Designing a small binder for a DUF4913 protein

The target is a DUF4913 domain-containing protein from Actinomycetes, with this sequence: MADSTPPPWVWTDLDPGKLERSWRDLADWVDWLEDAYAPWVLLPPCWPDHEGLRTELRMYWYWHRWVQRKAVNPIDGVRWHQELRRSAQAWRDLANCRHDPPMPHRQQIRAGERRRRDDYIAEAIRAETQTAPPALSASQQPASPQHQSSPQVQQFPDPR

The site is a largely helical surface, with greasy side chains beside polar and charged ones. The starting binder is a three-helix protein of 63 residues: SSAAYDALRDAFVSTYQEARERGDFTPEDKAQLEEYLQEAIENSTDPSEVAMYEFMLDIVRRE

This is the structural model for those sequences.
Amino acid sequence: MADSTPPPWVWTDLDPGKLERSWRDLADWVDWLEDAYAPWVLLPPCWPDHEGLRTELRMYWYWHRWVQRKAVNPIDGVRWHQELRRSAQAWRDLANCRHDPPMPHRQQIRAGERRRRDDYIAEAIRAETQTAPPALSASQQPASPQHQSSPQVQQFPDPR
Amino acid sequence: SSAAYDALRDAFVSTYQEARERGDFTPEDKAQLEEYLQEAIENSTDPSEVAMYEFMLDIVRRE
């Protein structure tokens, strides 16, 4: 097997504490994304349970960090924006999933939506913790995603 | 919304200014950036998005 490293948004072998922090940081960033990209980004509270959706959100999160901190070509942010808008169209089908349909006027119901989202996040953390090998999580796994210099995402007052 | 477009404009201006200051932004790089932005304008149906791209294009063309 080639020794390729998985992309940083594919969270493998994180210890439980780091996994929890990464989920909290991702959730904070997704809150920013929904506010900043309304009405195009509309996610169900169950997004953490949809493996494909959460993987793409993780990818855009890491890519966004890179655009903000490391990109040297002015087009890089425009590329991120265009691809995000395309993906958001596909995400609308998932926003209509049967177990958590989109709510009208996110602002008016945001507290209830957040409670449901947080419940799904807690469940995702439990599931990913159960599949993480305990012996490997402490020794050789990235403690946090390597490309995000970690805490800068948490400082978002968006817009940054 | 406007917050997203403000963030994109700020990142573009900062990154463009840094590229010009480094001196590694060639006339070919500039032409490619102009072409990319012009195509983005032509393909967008969102007037606010178009205005953002036009702002960026104006900066590139002035400098």

All the structures and effects that follow are computed predictions, and none has been measured.

At the start, the binder covers the target's hydrophobic Pro74, Ile75 and Val78, leans on its His81 and pairs acidic side chains with its Arg85. Every change is made in the binder, and each candidate is compared with the baseline, the best design so far.

What happens on changing glutamate 18 to alanine, serine 48 to aspartate and glutamate 49 to methionine? Of these, only Glu49 steadily engages the target, resting against and hydrogen bonding to its His81 and forming a salt bridge with its Arg85. The candidate is predicted to bind far more weakly and cannot be placed reliably. Methionine can make neither polar link, a plausible cause, though the other changes may contribute.

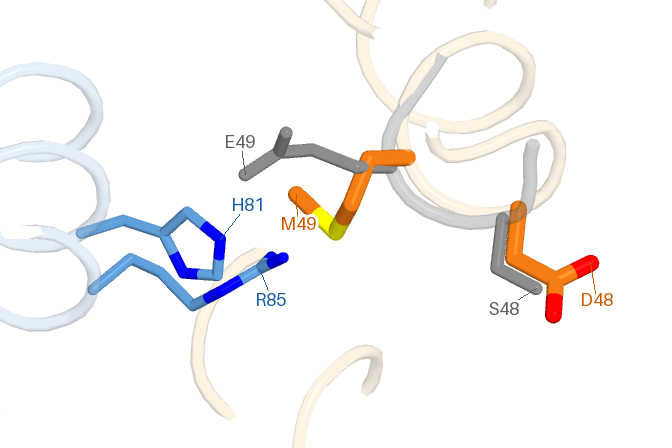
Glutamate 49 to methionine and serine 48 to aspartate near target His81 and Arg85, with old side chains gray, new ones orange and target residues blue. Only one of the repeated predictions is pictured each time, with dashes for its possible hydrogen bonds; the text goes by what most predictions agree on, which may be fewer bonds.

How does tyrosine 36 to valine fare? The tyrosine lies against target Ile75, Val78 and Gln82, hydrogen bonding to the last. The change is predicted to boost binding and is carried forward. Valine keeps only the Ile75 contact, but binder Phe12 and Leu37 now reach target Val78, and binder Gln32 reaches target Ile75. A smaller side chain may let its neighbors settle closer.

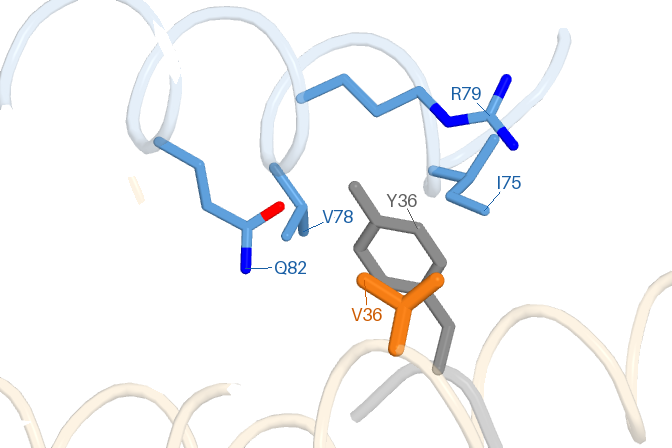
Tyrosine 36 to valine, with target Ile75, Val78 and Gln82.

What about serine 1 to aspartate, phenylalanine 12 to tyrosine, phenylalanine 25 to proline and aspartate 29 to threonine? Ser1 makes a backbone hydrogen bond to the target, both phenylalanines touch its Pro74, and Asp29 grazes its Asn73. The set is expected to hurt badly, and no dependable complex emerges. Disturbing both rings around Pro74 may be responsible.

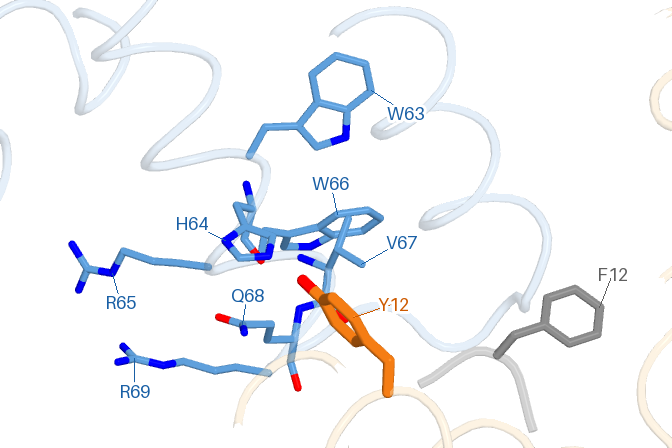
Phenylalanine 12 to tyrosine, overlaid on the baseline pose, with target Trp63 through Arg69.

Does glutamine 32 to glutamate matter? The glutamine rests on target Ile75. The result is about level by the score, so the baseline stays. Glutamate keeps that contact and adds a salt bridge to target Arg79, perhaps gaining only as much as the charges lose by shedding water.

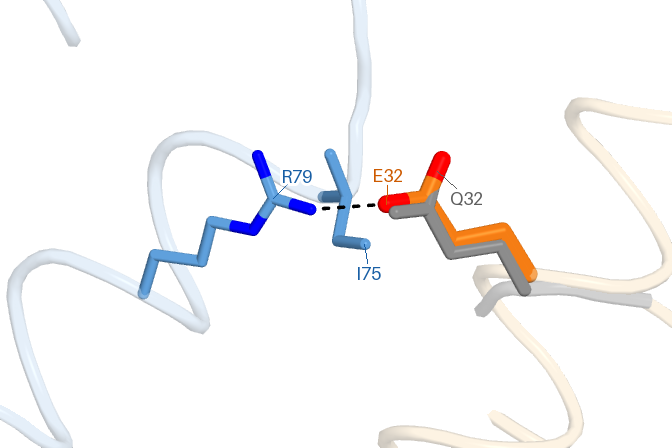
Glutamine 32 to glutamate, with target Ile75 and Arg79.

What follows from tyrosine 5 to phenylalanine, aspartate 29 to phenylalanine and leucine 33 to isoleucine? Tyr5 touches target Trp40, Asp29 grazes target Asn73, and Leu33 covers target Pro74 and Ile75. This candidate is predicted to bind more tightly and becomes the baseline. Phe5 and Ile33 keep the same partners, while Phe29 lies on target Asn73 and Pro74, and binder Phe25 leaves that proline. Replacing a charge with a ring beside a hydrophobic patch is a likely benefit, though it is not tested alone.

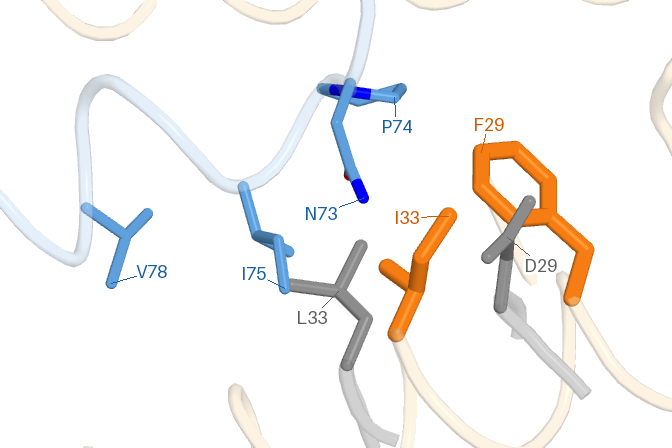
Leucine 33 to isoleucine and aspartate 29 to phenylalanine, with target Asn73, Pro74 and Ile75.

What does phenylalanine 5 to aspartate do? The ring sits against target Trp40. The change is predicted to diminish binding sharply. Aspartate only brushes target His81, and binder Asp46 also leaves Trp40, although it gains a salt bridge to target Arg85. A short, charged group probably cannot replace a ring against tryptophan's broad face.

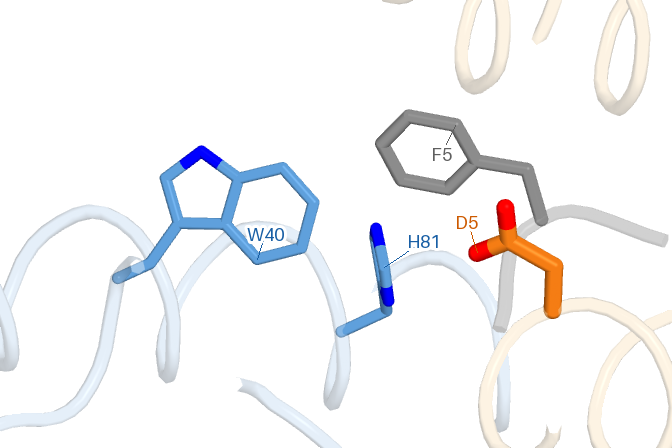
Phenylalanine 5 to aspartate, with target Trp40 and His81.

And tyrosine 16 to asparagine? The tyrosine contacts target Pro74. The change is predicted to be harmless but no real gain, and is not kept. Asparagine still reaches the proline, suggesting that this position does not need a ring.

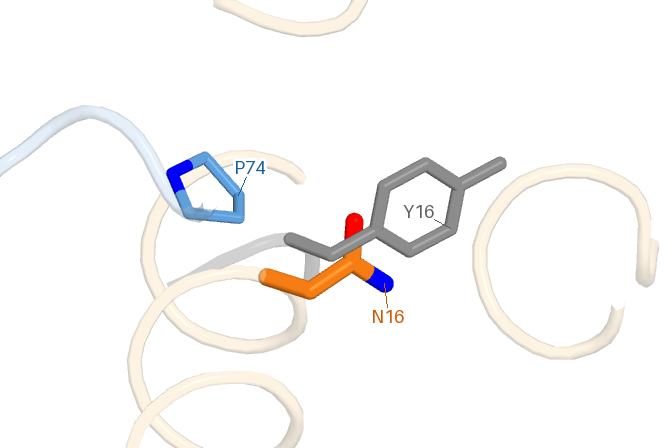
Tyrosine 16 to asparagine, with target Pro74.

What is the effect of tyrosine 53 to histidine? This third-helix residue leans on target Val78. The candidate is far inferior by the score, and its placement is uncertain. A smaller, more polar ring may fill the space poorly, either against the valine or within the binder.

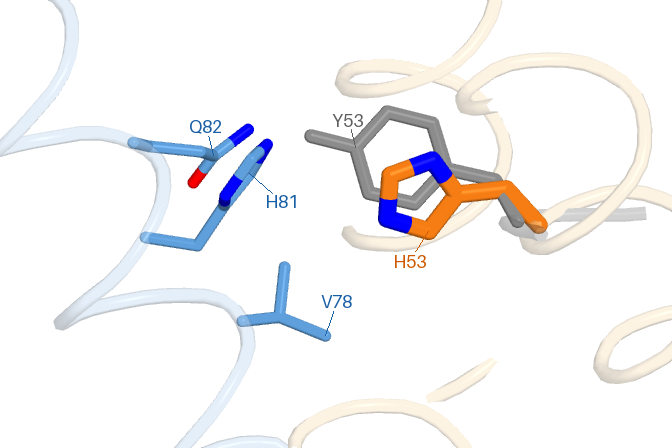
Tyrosine 53 to histidine, overlaid on the baseline pose, with target Val78, His81 and Gln82.

What comes of phenylalanine 5 to methionine, phenylalanine 12 to methionine, isoleucine 33 to glutamate and methionine 52 to alanine? Phe5 touches target Trp40, Phe12 and Ile33 share target Pro74, Ile33 also meets target Ile75, and Met52 skims target His81. Together the changes are predicted to be very harmful, leaving no clear binding arrangement. A charge pressed against the hydrophobic patch is one suspect, and the loss of two rings is another.

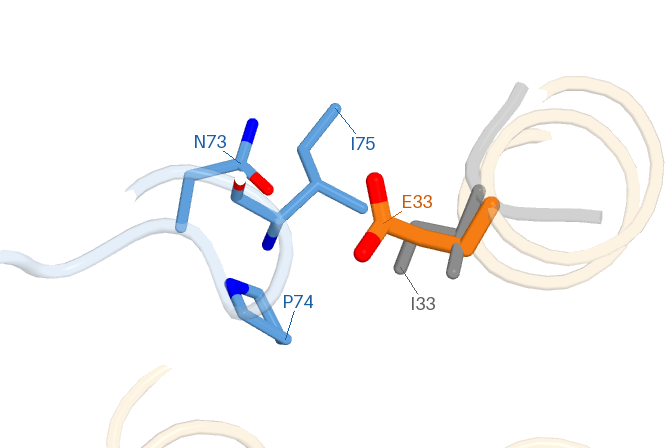
Isoleucine 33 to glutamate, overlaid on the baseline pose, with target Asn73, Pro74 and Ile75.

How about tyrosine 53 to serine, again opposite target Val78? Predicted binding is much weaker, with no reliable placement. Taken with the histidine result, this suggests that the position needs a large, mostly hydrophobic side chain, and that a hydroxyl alone will not do.

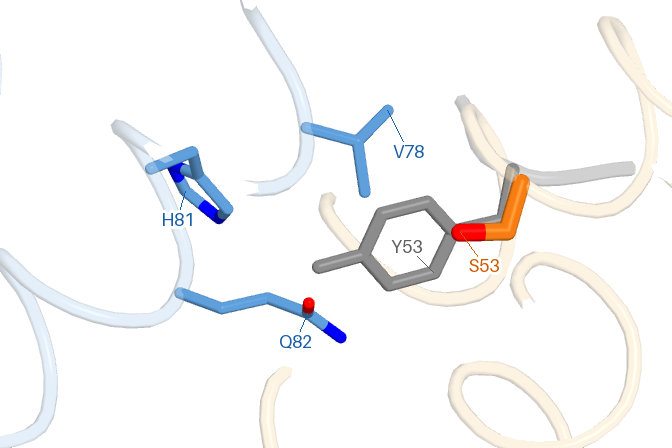
Tyrosine 53 to serine, overlaid on the baseline pose, with target Val78, His81 and Gln82.

Does alanine 7 to glutamate make a difference? This first-helix alanine has no lasting contact with the target. The change is predicted to be helpful and joins the baseline. Glutamate lies against target Trp32 and hydrogen bonds to target His64 and Gln68. Its length and carboxylate appear to extend the interface to partners that alanine cannot reach.

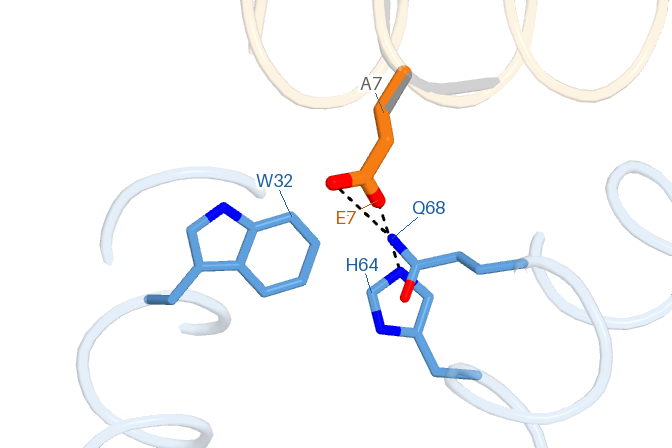
Alanine 7 to glutamate, with target Trp32, His64 and Gln68.

What about isoleucine 59 to phenylalanine, at another position with no regular target partner? Predicted binding is essentially unchanged, and the baseline stands. The ring finds no partner either, which probably explains the result.

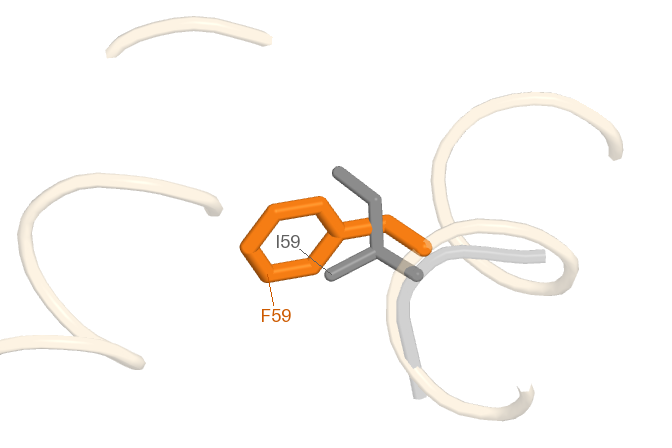
Isoleucine 59 to phenylalanine, with no target residue near enough to draw.

How do alanine 4 to phenylalanine, alanine 19 to valine, isoleucine 33 to tryptophan and alanine 40 to threonine fare together? Ala4 sits against target Ala36 and Tyr37, and Ile33 against target Pro74, while Ala19 and Ala40 graze target Val72 and Gln82 respectively. The set is expected to hurt greatly, and the binder has no convincing position. Every replacement is larger, so crowding is a reasonable guess.

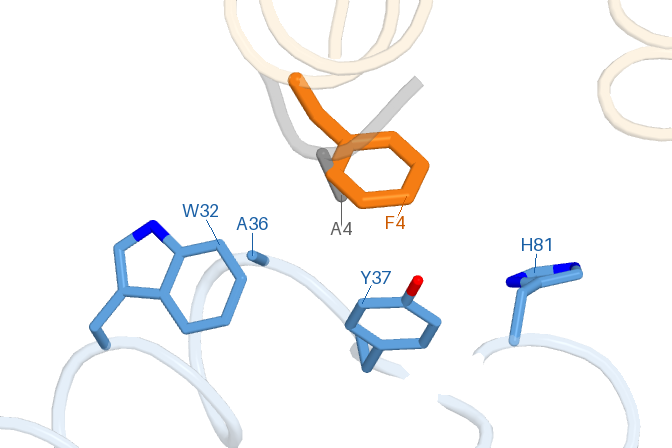
Alanine 4 to phenylalanine, overlaid on the baseline pose, with target Trp32, Ala36 and Tyr37.

What happens with serine 1 to valine, leucine 8 to lysine and tyrosine 16 to methionine? Ser1 shares a backbone hydrogen bond with target Ala36, Leu8 rests on target Gly77 and His81, and Tyr16 touches target Pro74. The candidate is predicted to bind much more weakly, and its contacts cannot be trusted. Lysine seems the likeliest cause, since it puts a charge where leucine fitted closely, whereas position 16 has already tolerated a substitution.

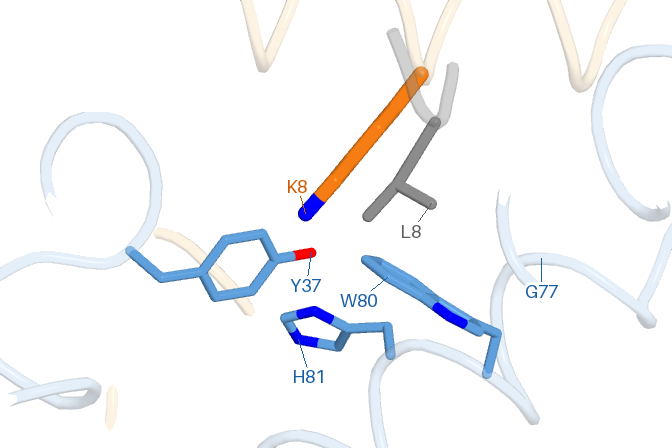
Leucine 8 to lysine, overlaid on the baseline pose, with target Tyr37, Gly77, Trp80 and His81.

And serine 1 to glutamate, phenylalanine 12 to proline, alanine 19 to valine and leucine 37 to serine? Their target partners are, in order, Ala36, Pro74, Val72 (faintly) and Ile75. This candidate is far inferior by the score, with no settled pose. Proline may disrupt the first helix, while serine takes hydrophobic surface from the second.

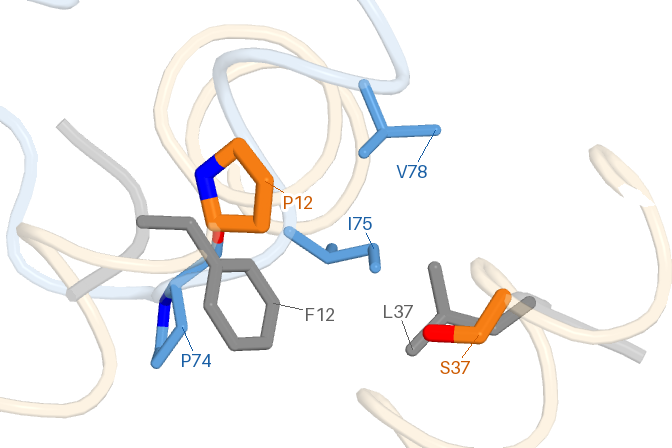
Phenylalanine 12 to proline and leucine 37 to serine, overlaid on the baseline pose, with target Pro74, Ile75 and Val78.

What results from alanine 11 to threonine, threonine 15 to glutamine, tyrosine 16 to phenylalanine and threonine 45 to aspartate? Thr15 lies along target Val72, Asn73 and Pro74, Tyr16 shares that proline, and the other two have no steady partner. The set is predicted to boost binding and is carried forward. Gln15 hydrogen bonds to the backbone of target Val67 and Ala71, and Asp45 forms a salt bridge with target Arg85. Gln15 and Phe16 both retain the proline contact, while Thr11 just brushes Val67. The new polar links plausibly explain the gain, but no single change can be credited.

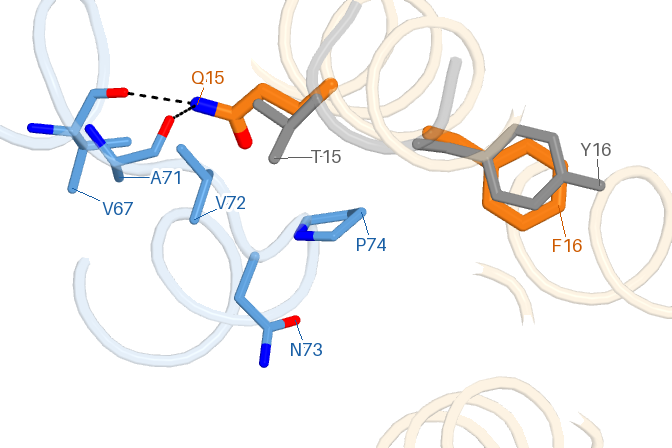
Threonine 15 to glutamine and tyrosine 16 to phenylalanine, with target Val67, Ala71 and Pro74.

How about phenylalanine 16 to leucine, arginine 22 to tyrosine, isoleucine 33 to phenylalanine and methionine 56 to phenylalanine? Arg22 touches target Val72, and the others cover target Pro74, Ile75 and Val78 between them. The combination is predicted to diminish binding greatly. Tyr22 loses the arginine's contact, but the other three keep their partners, and Phe33 adds target Asn73. These modest shifts do not readily explain so large a drop.

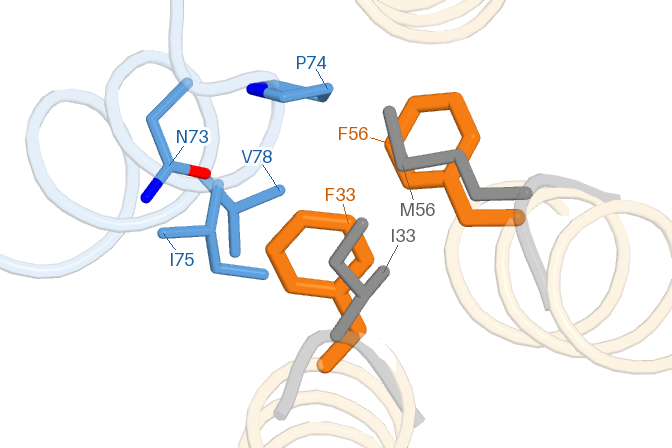
Isoleucine 33 to phenylalanine and methionine 56 to phenylalanine, with target Asn73, Pro74, Ile75 and Val78.

What do phenylalanine 29 to tryptophan, aspartate 45 to serine and methionine 52 to phenylalanine do? Phe29 lies on target Asn73 and Pro74, Asp45 pairs with target Arg85, and Met52 skims target His81. The changes are predicted to be very harmful and are not kept. Trp29 adds a contact with target Val72, but neither Ser45 nor Phe52 holds on to the target. The lost salt bridge may matter, as may the strain of fitting two larger side chains.

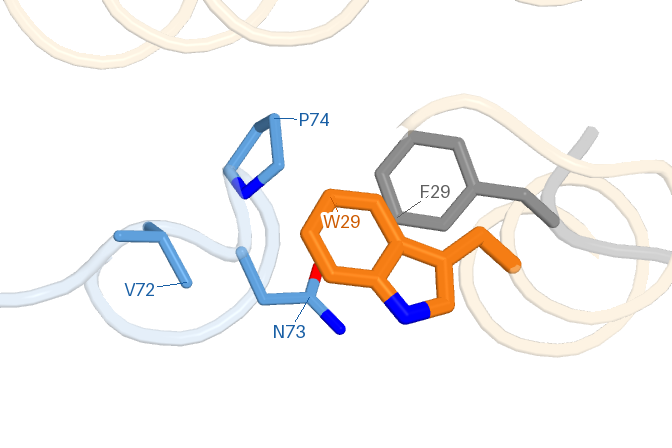
Phenylalanine 29 to tryptophan, with target Val72, Asn73 and Pro74.

The best design overall carries Phe5, Glu7, Thr11, Gln15, Phe16, Phe29, Ile33, Val36 and Asp45. Its interface is modelled with confidence, and it is predicted to bind far more tightly than the start. Its sequence is: SSAAFDELRDTFVSQFQEARERGDFTPEFKAQIEEVLQEAIENSDDPSEVAMYEFMLDIVRRE

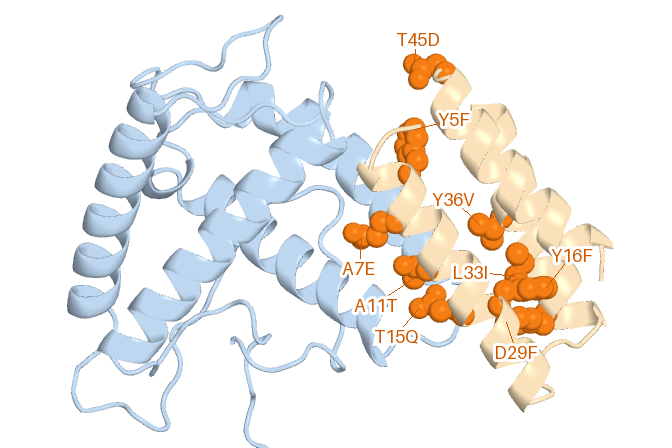
The whole final complex, with the target pale blue, the binder pale orange and side chains that differ from the start as orange spheres.

The predictions favor a binder that surrounds target Pro74, Ile75 and Val78 with well-fitted hydrophobic side chains: rings at binder positions 12 and 29, and moderate sizes at 33, 36 and 56. Binder position 16 is more forgiving. The favored first helix has a small residue at 4, a ring at 5 against target Trp40, and leucine at 8 against target Gly77 and His81. Binder Tyr53 appears worth keeping, perhaps to support the fold, since its contact with target Val78 is absent from the final complex.

Around this center, the predictions favor polar side chains that reach specific partners: glutamate at 7 for target His64 and Gln68, glutamine at 15 for the target backbone, and acids at 45 and 49 for target Arg85. They argue against small or more polar replacements at binder positions 5 and 53. Less certainly, because those changes come in groups, they also discourage charges at 8 and 33, proline within a helix, and extra bulk where the fit is already close.